# Minibinder mutations against a short-chain dehydrogenase from Exiguobacterium

Target sequence: MPYTHEFGMLDSTNRQSSYDTYTPEHFDCVSVDGEWVDEFIEELNEMRTYFHSYDRPGFGLDECGITLIPYESLALFYQVVKAMMYTHESEQLNRLISKITQAQVDKKDMIHFGL

Starting binder: MSESARERVRELLREVERALEEREYRELLLIVMNSLREMLQSGEMSPEEVRELAEIIARKMREHGEPDLAARLIKIVERFLRKYERQR

Backbone model:
């Protein structure tokens, strides 16, 4: 079983009441090896998020579920990932930073698939 | 640990064995983590008991030739426990 996390963008005009199915292909996701995510995931524990639906607020990423990352939290997400890029060269981290930046410009929330 | 918690653990371990035999590893991790989370949050298990059960399951994963899956489980459990302890 591959160990990756998937990070995509939410379409504000087609929001679901809950996100319960593993469908990263529906959200234009970039894949990030779990070993990279292991390095920064706890730095995100202060980042406000939602687990599966906007009615379930929480913090950080759900490694065994689906996390919604509101637009307001993307600045923190960007800073944490960017900090890793100062000491590591990774095409996957480059793609993730690009995806976060795109979401920031478009004022969109992001979606994360752990398991 | 209560008798109802022991029964839930026995049921979980049977499900783990079934999922390993059928190579349903995503489902396996989800079932394990949802069960551990629920039992910890309900107070049925202590953090130490959750850690011990996770090690038992990780050993079964290694015995089935899945050491990377076992390592992943332990990492997820330890991060979950650190987050839980911080919120107490």
């Amino acid at each position: 079983m591959p160990y990756t996390h998937e990070f995509g963008m939410l379409d504000s005009t087609n929001r679901q009441s809950s996100y319960d199915t593993y469908t990263p292909e529906h959200f234009d996701c970039v894949s990030v090896d779990g070993e990279w995510v292991d390095e920064f995931i706890e730095e995100l524990n202060e980042m406000r998020t939602y687990f599966h639906s906007y009615d379930r607020p929480g913090f950080g990423l759900d490694e065994c579920g689906i996390t919604l990352i509101p637009y307001e939290s993307l600045a923190l997400f960007y800073q944490v990932v960017k900090a890793m890029m100062y000491t590591h060269e990774s095409e996957q981290l480059n793609r993730l930073i690009s995806k976060i930046t795109q979401a920031q410009v478009d004022k969109k929330d992001m979606i994360h698939f752990g398991l | 640990m209560s008798e109802s918690a022991r029964e839930r653990v026995r049921e979980l371990l049977r499900e783990v064995e079934r999922a390993l035999e059928e190579r349903e590893y995503r489902e396996l991790l989800l079932i394990v983590m949802n069960s551990l989370r629920e039992m910890l949050q309900s107070g049925e298990m202590s953090p130490e008991e959750v850690r011990e059960l996770a090690e038992i399951i990780a050993r079964k994963m290694r015995e089935h030739g899945e050491p990377d899956l076992a390592a992943r489980l332990i990492k997820i459990v330890e991060r979950f426990l650190r987050k839980y302890e911080r919120q107490r």

All structures and binding effects here are model predictions, and experiments might show something different.

## Round 1: Leu30Ile, Glu38Asp, Arg86Lys

Together, Leu30Ile, Glu38Asp and Arg86Lys score above the starting binder, and the variant becomes the current lead. In binder helix 2, Leu30 lies against target Cys64 and Leu115, whereas isoleucine keeps only Leu115. Binder position 38 makes no lasting contact with either acid, and in helix 4, Lys86 gives up the arginine's faint touch on target Glu46. With no contact added, the source of the gain is unclear.

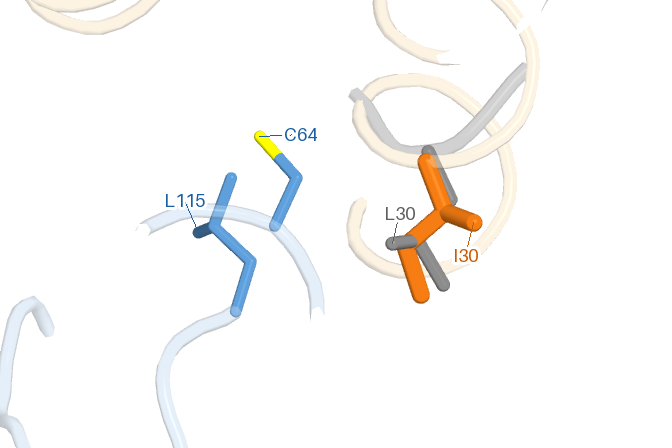
Binder Leu30Ile near target Cys64 and Leu115, with the old side chain in gray, the new one in orange and target residues in blue. In every panel, a dashed line is a polar contact in that particular model; the discussion ignores those that don't recur across predictions.

## Round 2: Tyr25Met, Arg26Met, Arg72Leu

The combination of Tyr25Met, Arg26Met and Arg72Leu is computed to be unfavorable and is dropped. In the binder, Met25 meets target Met1 more fully than tyrosine does, and Leu72 preserves the contact with target Tyr3. Met26 still reaches target Met1 and Leu115, but loses Tyr22 and the hydrogen bond to the Leu115 backbone. Removing a polar, positive group beside the target's C-terminus may outweigh the added nonpolar contact.

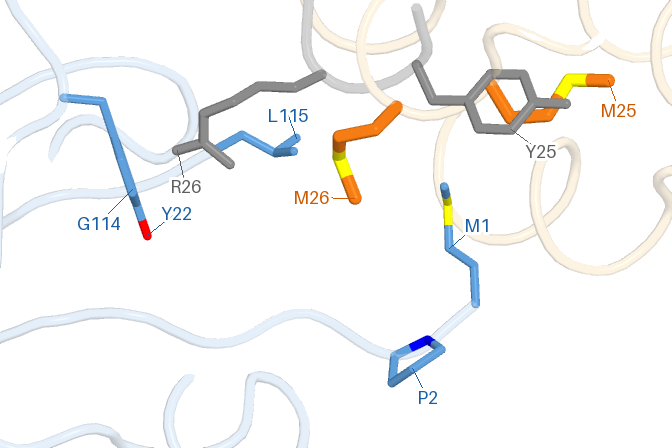
Binder Arg26Met and Tyr25Met with target Met1, Pro2, Tyr22, Gly114 and Leu115.

## Round 3: Met33His, Arg72Leu, Gln87Asn

Met33His, Arg72Leu and Gln87Asn score about level with the current lead, which stays in place. Binder His33 and Leu72 rest against target Cys64 and Tyr3, respectively, as their predecessors do. The shorter Asn87 loses a marginal contact with target Asn45 and Phe59. Elsewhere, binder Leu29 gains target Met1 while binder Ile76 loses target Cys64, so small changes may cancel.

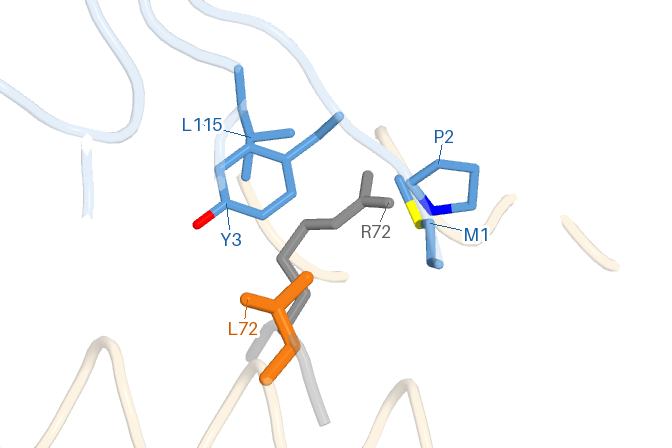
Binder Arg72Leu with target Met1, Pro2, Tyr3 and Leu115.

## Round 4: Leu29Asn, Met33Ser

Leu29Asn with Met33Ser is predicted to destabilize the complex severely, and the pair is discarded. In the current lead, binder Leu29 lies against target Leu115 and binder Met33 against target Cys64. Both become smaller and polar, and the variant cannot be placed reliably on the target. Lost hydrophobic contact is a plausible cause, but this round cannot say which position matters.

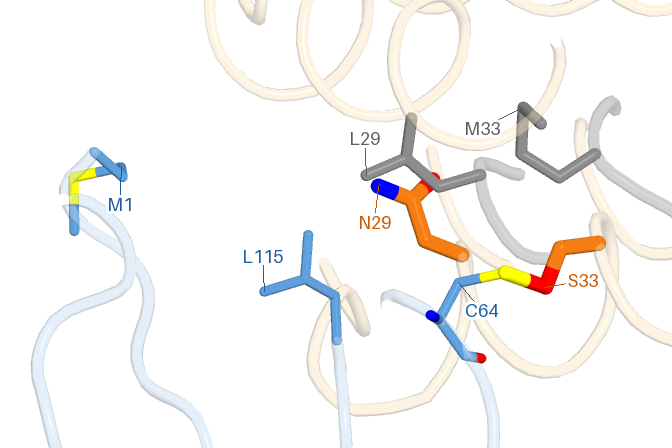
Binder Leu29Asn and Met33Ser with target Met1, Cys64 and Leu115.

## Round 5: Ile30Val, Arg79Glu, Lys83Arg

A variant carrying Ile30Val, Arg79Glu and Lys83Arg scores far below the current lead and is not kept. Its binding mode is too uncertain to yield contacts. Binder Arg79 ordinarily forms salt bridges with target Asp38 and Glu63 and lies along Ile41 and Glu42, so glutamate here would face like charges. That is a likely cause, although the other mutations also alter contacting residues: binder Ile30 meets target Leu115, and binder Lys83 hydrogen-bonds to the target Phe59 backbone.

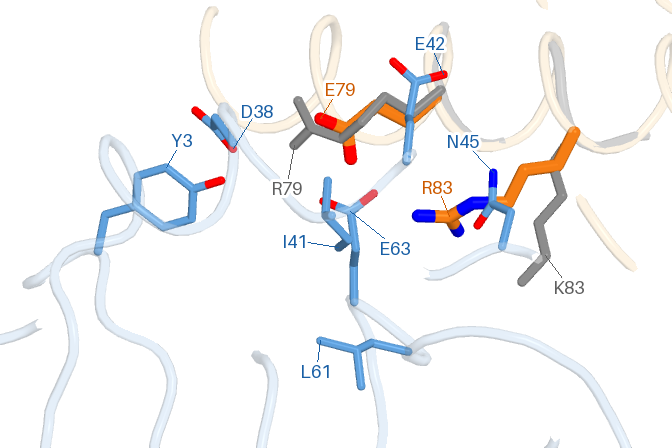
Binder Lys83Arg and Arg79Glu, laid onto the earlier design's pose, with target Tyr3, Asp38, Ile41, Glu42, Asn45, Leu61 and Glu63.

## Round 6: Met33Ser, Gln87His

Met33Ser with Gln87His is superior by the score and becomes the current lead. Near the end of binder helix 4, Gln87 only grazes target Asn45 and Phe59. Histidine hydrogen-bonds to the Asn45 backbone and sits against Phe59, as suits a ring both polar and aromatic. Binder Ser33 retains little contact with target Cys64, but neighboring Asn34 gains a hydrogen bond to that residue's backbone. Binder Arg72 also gains one to target Tyr3.

The two mutations share the credit. Serine is evidently tolerated at position 33, which points toward Leu29Asn as the problem in round 4.

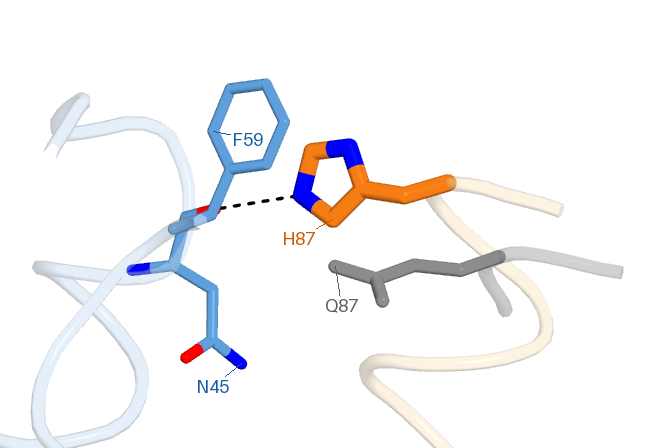
Binder Gln87His with target Asn45 and Phe59.

## Round 7: Leu29Phe, Arg82Asn, Lys83Met

Leu29Phe, Arg82Asn and Lys83Met are expected to hurt greatly, so none is retained. No dependable arrangement of the complex emerges. In the current lead, binder Leu29 fits against target Met1 and Leu115, where phenylalanine may be too bulky. Asparagine cannot reproduce the salt bridge from binder Arg82 to target Glu42, and methionine lacks the amine with which binder Lys83 can bond to the backbone of target Phe59 and Leu61. Any of these could contribute.

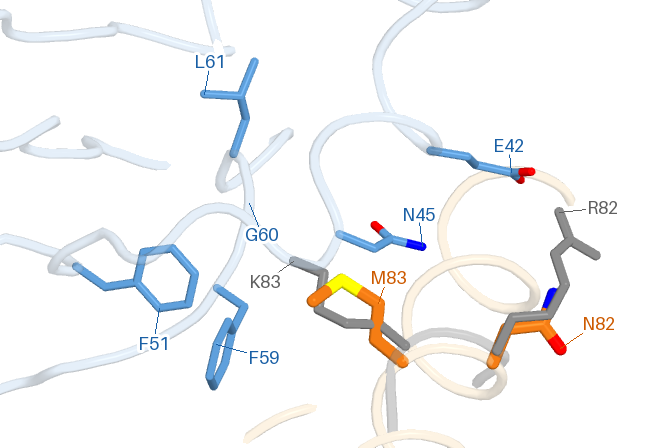
Binder Lys83Met and Arg82Asn with target Glu42, Asn45, Phe51, Phe59, Gly60 and Leu61.

## Round 8: Ile76Met, Arg79Tyr

The pair Ile76Met and Arg79Tyr is computed to be strongly unfavorable, and the current lead stands. Again the binder's placement is uncertain. Binder Ile76 only skims target Glu63, Cys64 and Leu115, while binder Arg79 bridges target Asp38 and Glu63. Neutral tyrosine cannot balance those acids, making it the likelier cause, though it is not tested alone.

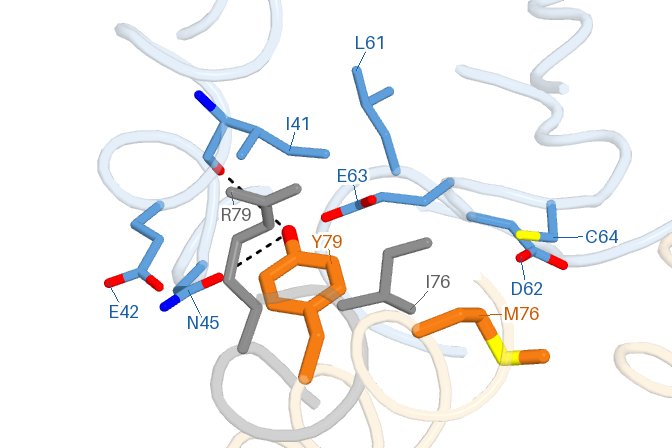
Binder Arg79Tyr and Ile76Met with target Ile41, Glu42, Asn45, Leu61, Asp62, Glu63 and Cys64.

## Round 9: Arg37Asn

Arg37Asn alone is predicted to stabilize the complex and joins the current lead. Arg37, in binder helix 2, forms a salt bridge with target Asp62, whereas asparagine has no persistent partner on the target. The contacts therefore do not explain the gain. One possibility is that this bridge repays too little of the cost of ordering and desolvating a long, charged side chain.

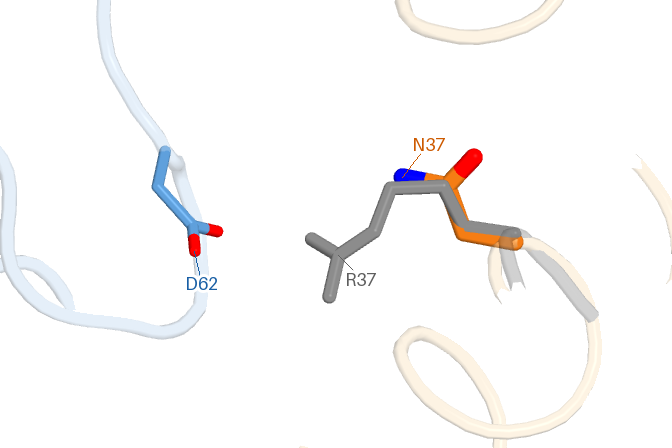
Binder Arg37Asn with target Asp62.

## Round 10: Arg26Lys, Asn34Gln

Arg26Lys and Asn34Gln together are inferior by the score and are set aside. Binder Lys26 still meets target Met1 and Leu115, and binder Gln34 keeps the hydrogen bond to the target Cys64 backbone. Both mutations are conservative and leave the partners unchanged, so the contacts offer no clear reason for the decline.

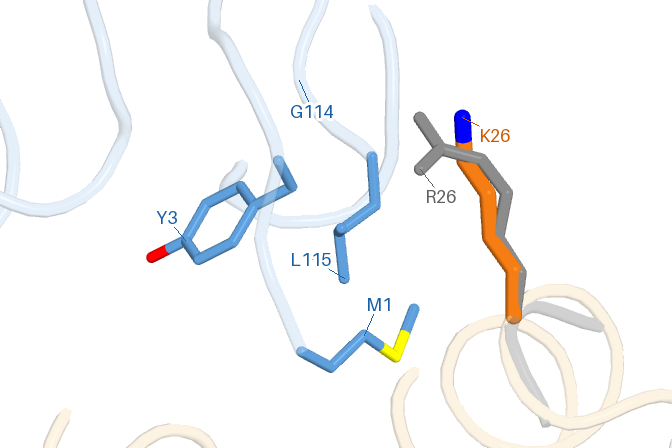
Binder Arg26Lys with target Met1, Tyr3, Gly114 and Leu115.

## Round 11: Arg26Lys, Asn34Gln, Lys83Val

With Arg26Lys, Asn34Gln and Lys83Val, the design scores far below the current lead and is rejected. It differs from round 10 only by Lys83Val, which implicates that mutation in the further drop. Binder Val83 touches target Asn45 and Phe59 but loses lysine's hydrogen bonds to the Phe59 and Leu61 backbone, suggesting that this loop needs a long donor. Binder Arg79 also trades its salt bridge with target Asp38 for one with Glu42, and binder Lys26 loses target Met1.

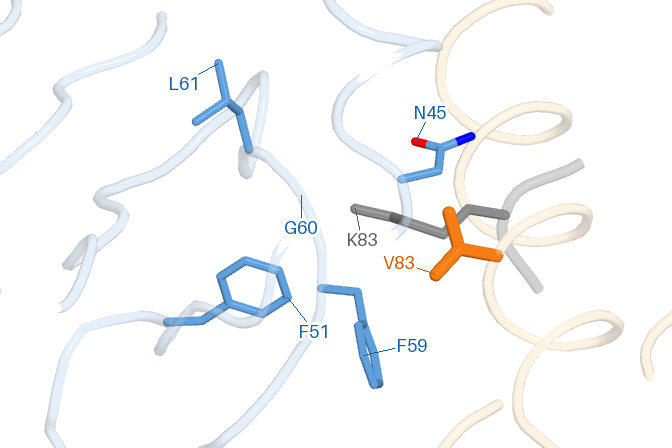
Binder Lys83Val with target Asn45, Phe51, Phe59, Gly60 and Leu61.

## Round 12: Arg26Lys, Leu36Phe

Arg26Lys paired with Leu36Phe is expected to hurt and is not adopted. Binder Lys26 keeps target Leu115 but not Met1, and position 36 stays off the interface. Binder Asn34 loses its bond to target Cys64, and binder Arg79 lies less closely against target Ile41 and Glu63. The larger phenylalanine may shift the binder's helices, but its effect cannot be separated from that of lysine.

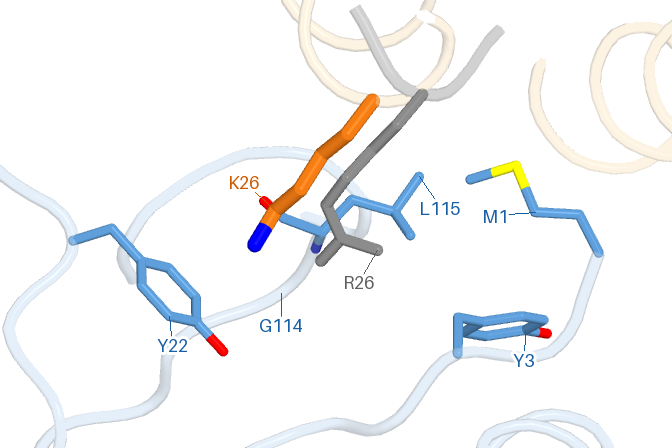
Binder Arg26Lys with target Met1, Tyr3, Tyr22, Gly114 and Leu115.

## Round 13: Asn34Gln

On its own, Asn34Gln is computed to be unfavorable, so the binder keeps Asn34. Either amide hydrogen-bonds to the target Cys64 backbone, and glutamine's extra methylene may make the same bond more strained or costlier to hold. This mutation could thus account for the decline in round 10, leaving the effect of Arg26Lys unresolved.

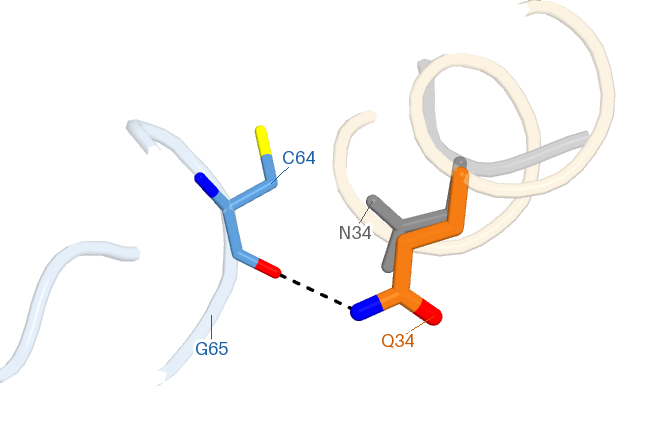
Binder Asn34Gln with target Cys64 and Gly65.

## Round 14: Glu27Asp, Gln41Ala

Glu27Asp with Gln41Ala scores below the current lead, and both are dropped. Neither position in binder helix 2 engages the target consistently, before or after. Aspartate's lower helix propensity might matter, but the interface gives no explanation.

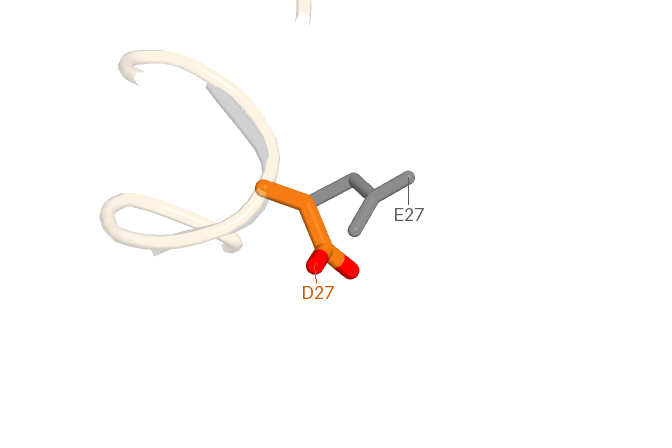
Binder Glu27Asp, with no target residue close enough to be drawn.

## Round 15: Leu29Asn, Asn34Gln

Leu29Asn and Asn34Gln are predicted to destabilize the complex greatly and are not carried forward. Binder Gln34 still bonds to target Cys64, but Asn29 gives up leucine's contacts with target Met1 and Leu115. Binder Arg26 also loses target Leu115, and binder Ile76 loses target Glu63. The drop exceeds that of Asn34Gln alone, which supports a need for a hydrophobic side chain at position 29 and agrees with round 4.

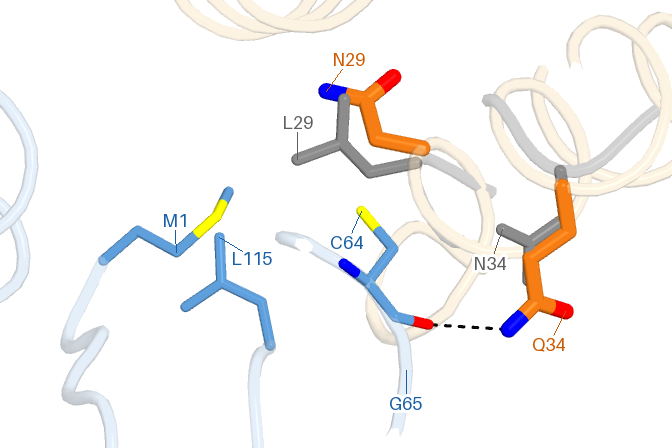
Binder Asn34Gln and Leu29Asn with target Met1, Cys64, Gly65 and Leu115.

## Round 16: Leu29Met, Lys86Tyr, His87Leu

The set Leu29Met, Lys86Tyr and His87Leu is inferior by the score, leaving the current lead unchanged. Binder Met29 holds target Leu115 but not Met1. Binder Lys86 forms a salt bridge with target Glu46 in the current lead, and tyrosine replaces it with a hydrogen bond. Binder Leu87 stays against target Phe59 but cannot bond to the Asn45 backbone, while binder Lys83 loses its bond to target Leu61. The cost may be spread over these losses.

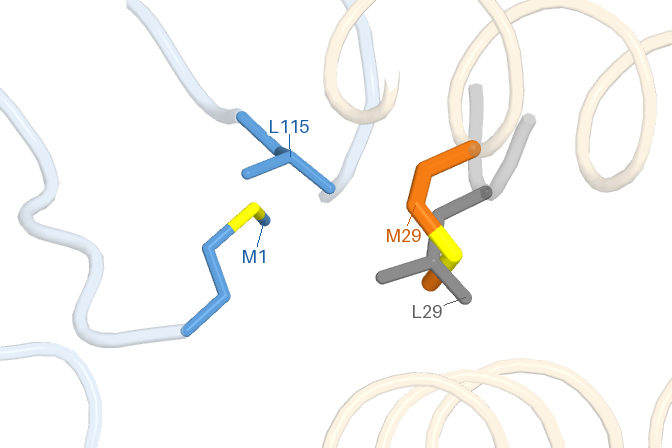
Binder Leu29Met with target Met1 and Leu115.

## Round 17: Arg72Tyr, Arg79Leu, Lys86Asn

Arg72Tyr, Arg79Leu and Lys86Asn score far below the current lead and are discarded. They remove three positive charges from binder helix 4, along with their salt bridges to target Asp38, Glu63 and Glu46, and the binder docks differently. Its Tyr72 now hydrogen-bonds to target Ser73 and the Arg48 backbone, its Leu79 merely brushes target Glu43, Gln79 and Val80, and its Asn86 has no regular partner. The charges may be what holds this helix on the acidic surface.

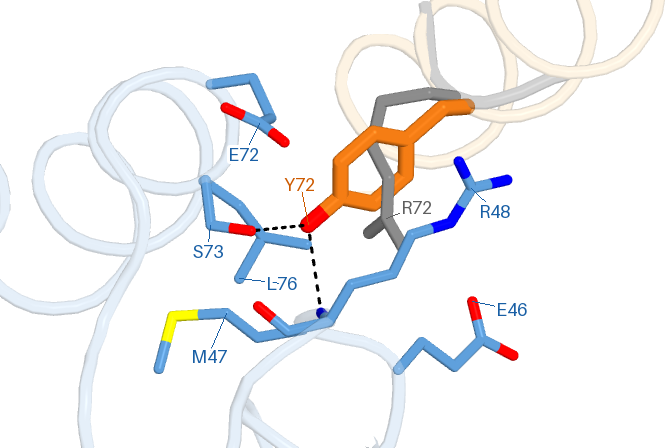
Binder Arg72Tyr, with the old binder laid onto the new pose, beside target Glu46, Met47, Arg48, Glu72, Ser73 and Leu76.

## Round 18: Arg72Tyr, Arg79Asn, Lys86Gly

Arg72Tyr, Arg79Asn and Lys86Gly are computed to be highly unfavorable and are not kept. The binder stays at its site, with its Tyr72 against target Tyr3 and its Asn79 hydrogen-bonded to target Asn45 and Glu63. Gly86 loses target Glu46 and may also weaken the helix. The salt bridges from all three positions are gone, and neutral contacts appear to be poor substitutes.

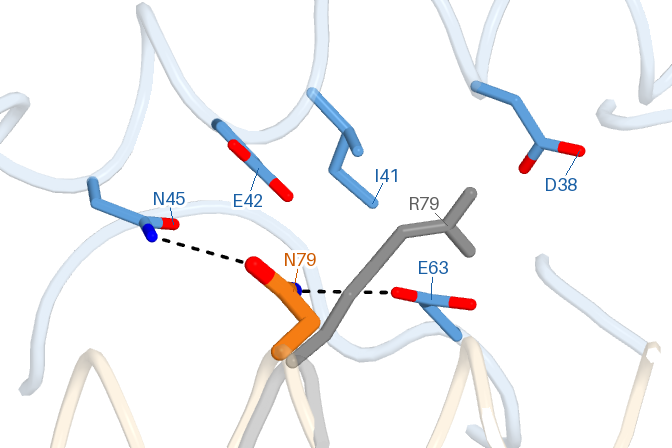
Binder Arg79Asn with target Asp38, Ile41, Glu42, Asn45 and Glu63.

## Final design

The best design is the lead from round 9, which scores far above the start and has a confidently predicted interface. It carries Leu30Ile, Met33Ser, Arg37Asn, Glu38Asp, Arg86Lys and Gln87His.

Final binder: MSESARERVRELLREVERALEEREYRELLIIVSNSLNDMLQSGEMSPEEVRELAEIIARKMREHGEPDLAARLIKIVERFLRKYEKHR

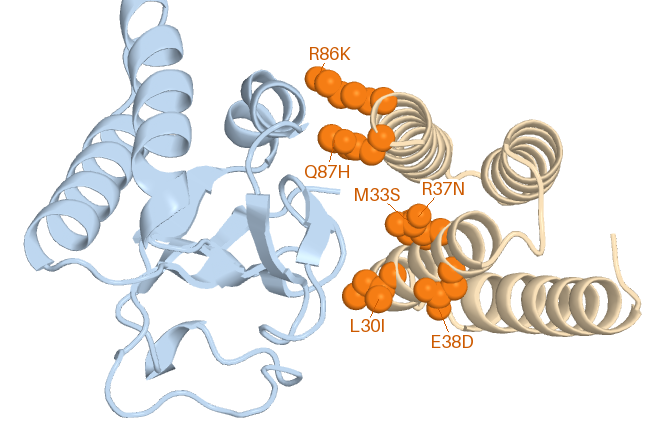
The final complex, with the target in pale blue, the binder in pale orange and side chains that differ from the start as orange spheres.

## What the predictions favor

The predictions favor long, positive side chains along binder helix 4. Arg79 bridges target Asp38 and Glu63, while Arg72 and Lys75 pair with target Asp38, Arg82 with Glu42, and Lys86 with Glu46. Every variant that replaces Arg79 scores far lower, though each carries other mutations. Hydrogen-bond donors are also favored, with binder Lys83 reaching the target Phe59 and Leu61 backbone and binder His87 reaching that of Asn45.

On helix 2, the preference is for aliphatic Leu29 against target Met1 and Leu115, flanked by binder Arg26 and Ile30. Beside target Cys64, binder position 33 accepts a small serine, and position 34 prefers asparagine to glutamine.

The changes to avoid are a polar residue at binder position 29, a short nonpolar one at 83, a neutral or acidic one at 79, and the removal of several helix 4 charges at once. Not every salt bridge is predicted to help, however: position 37 does better as asparagine than as an arginine paired with target Asp62.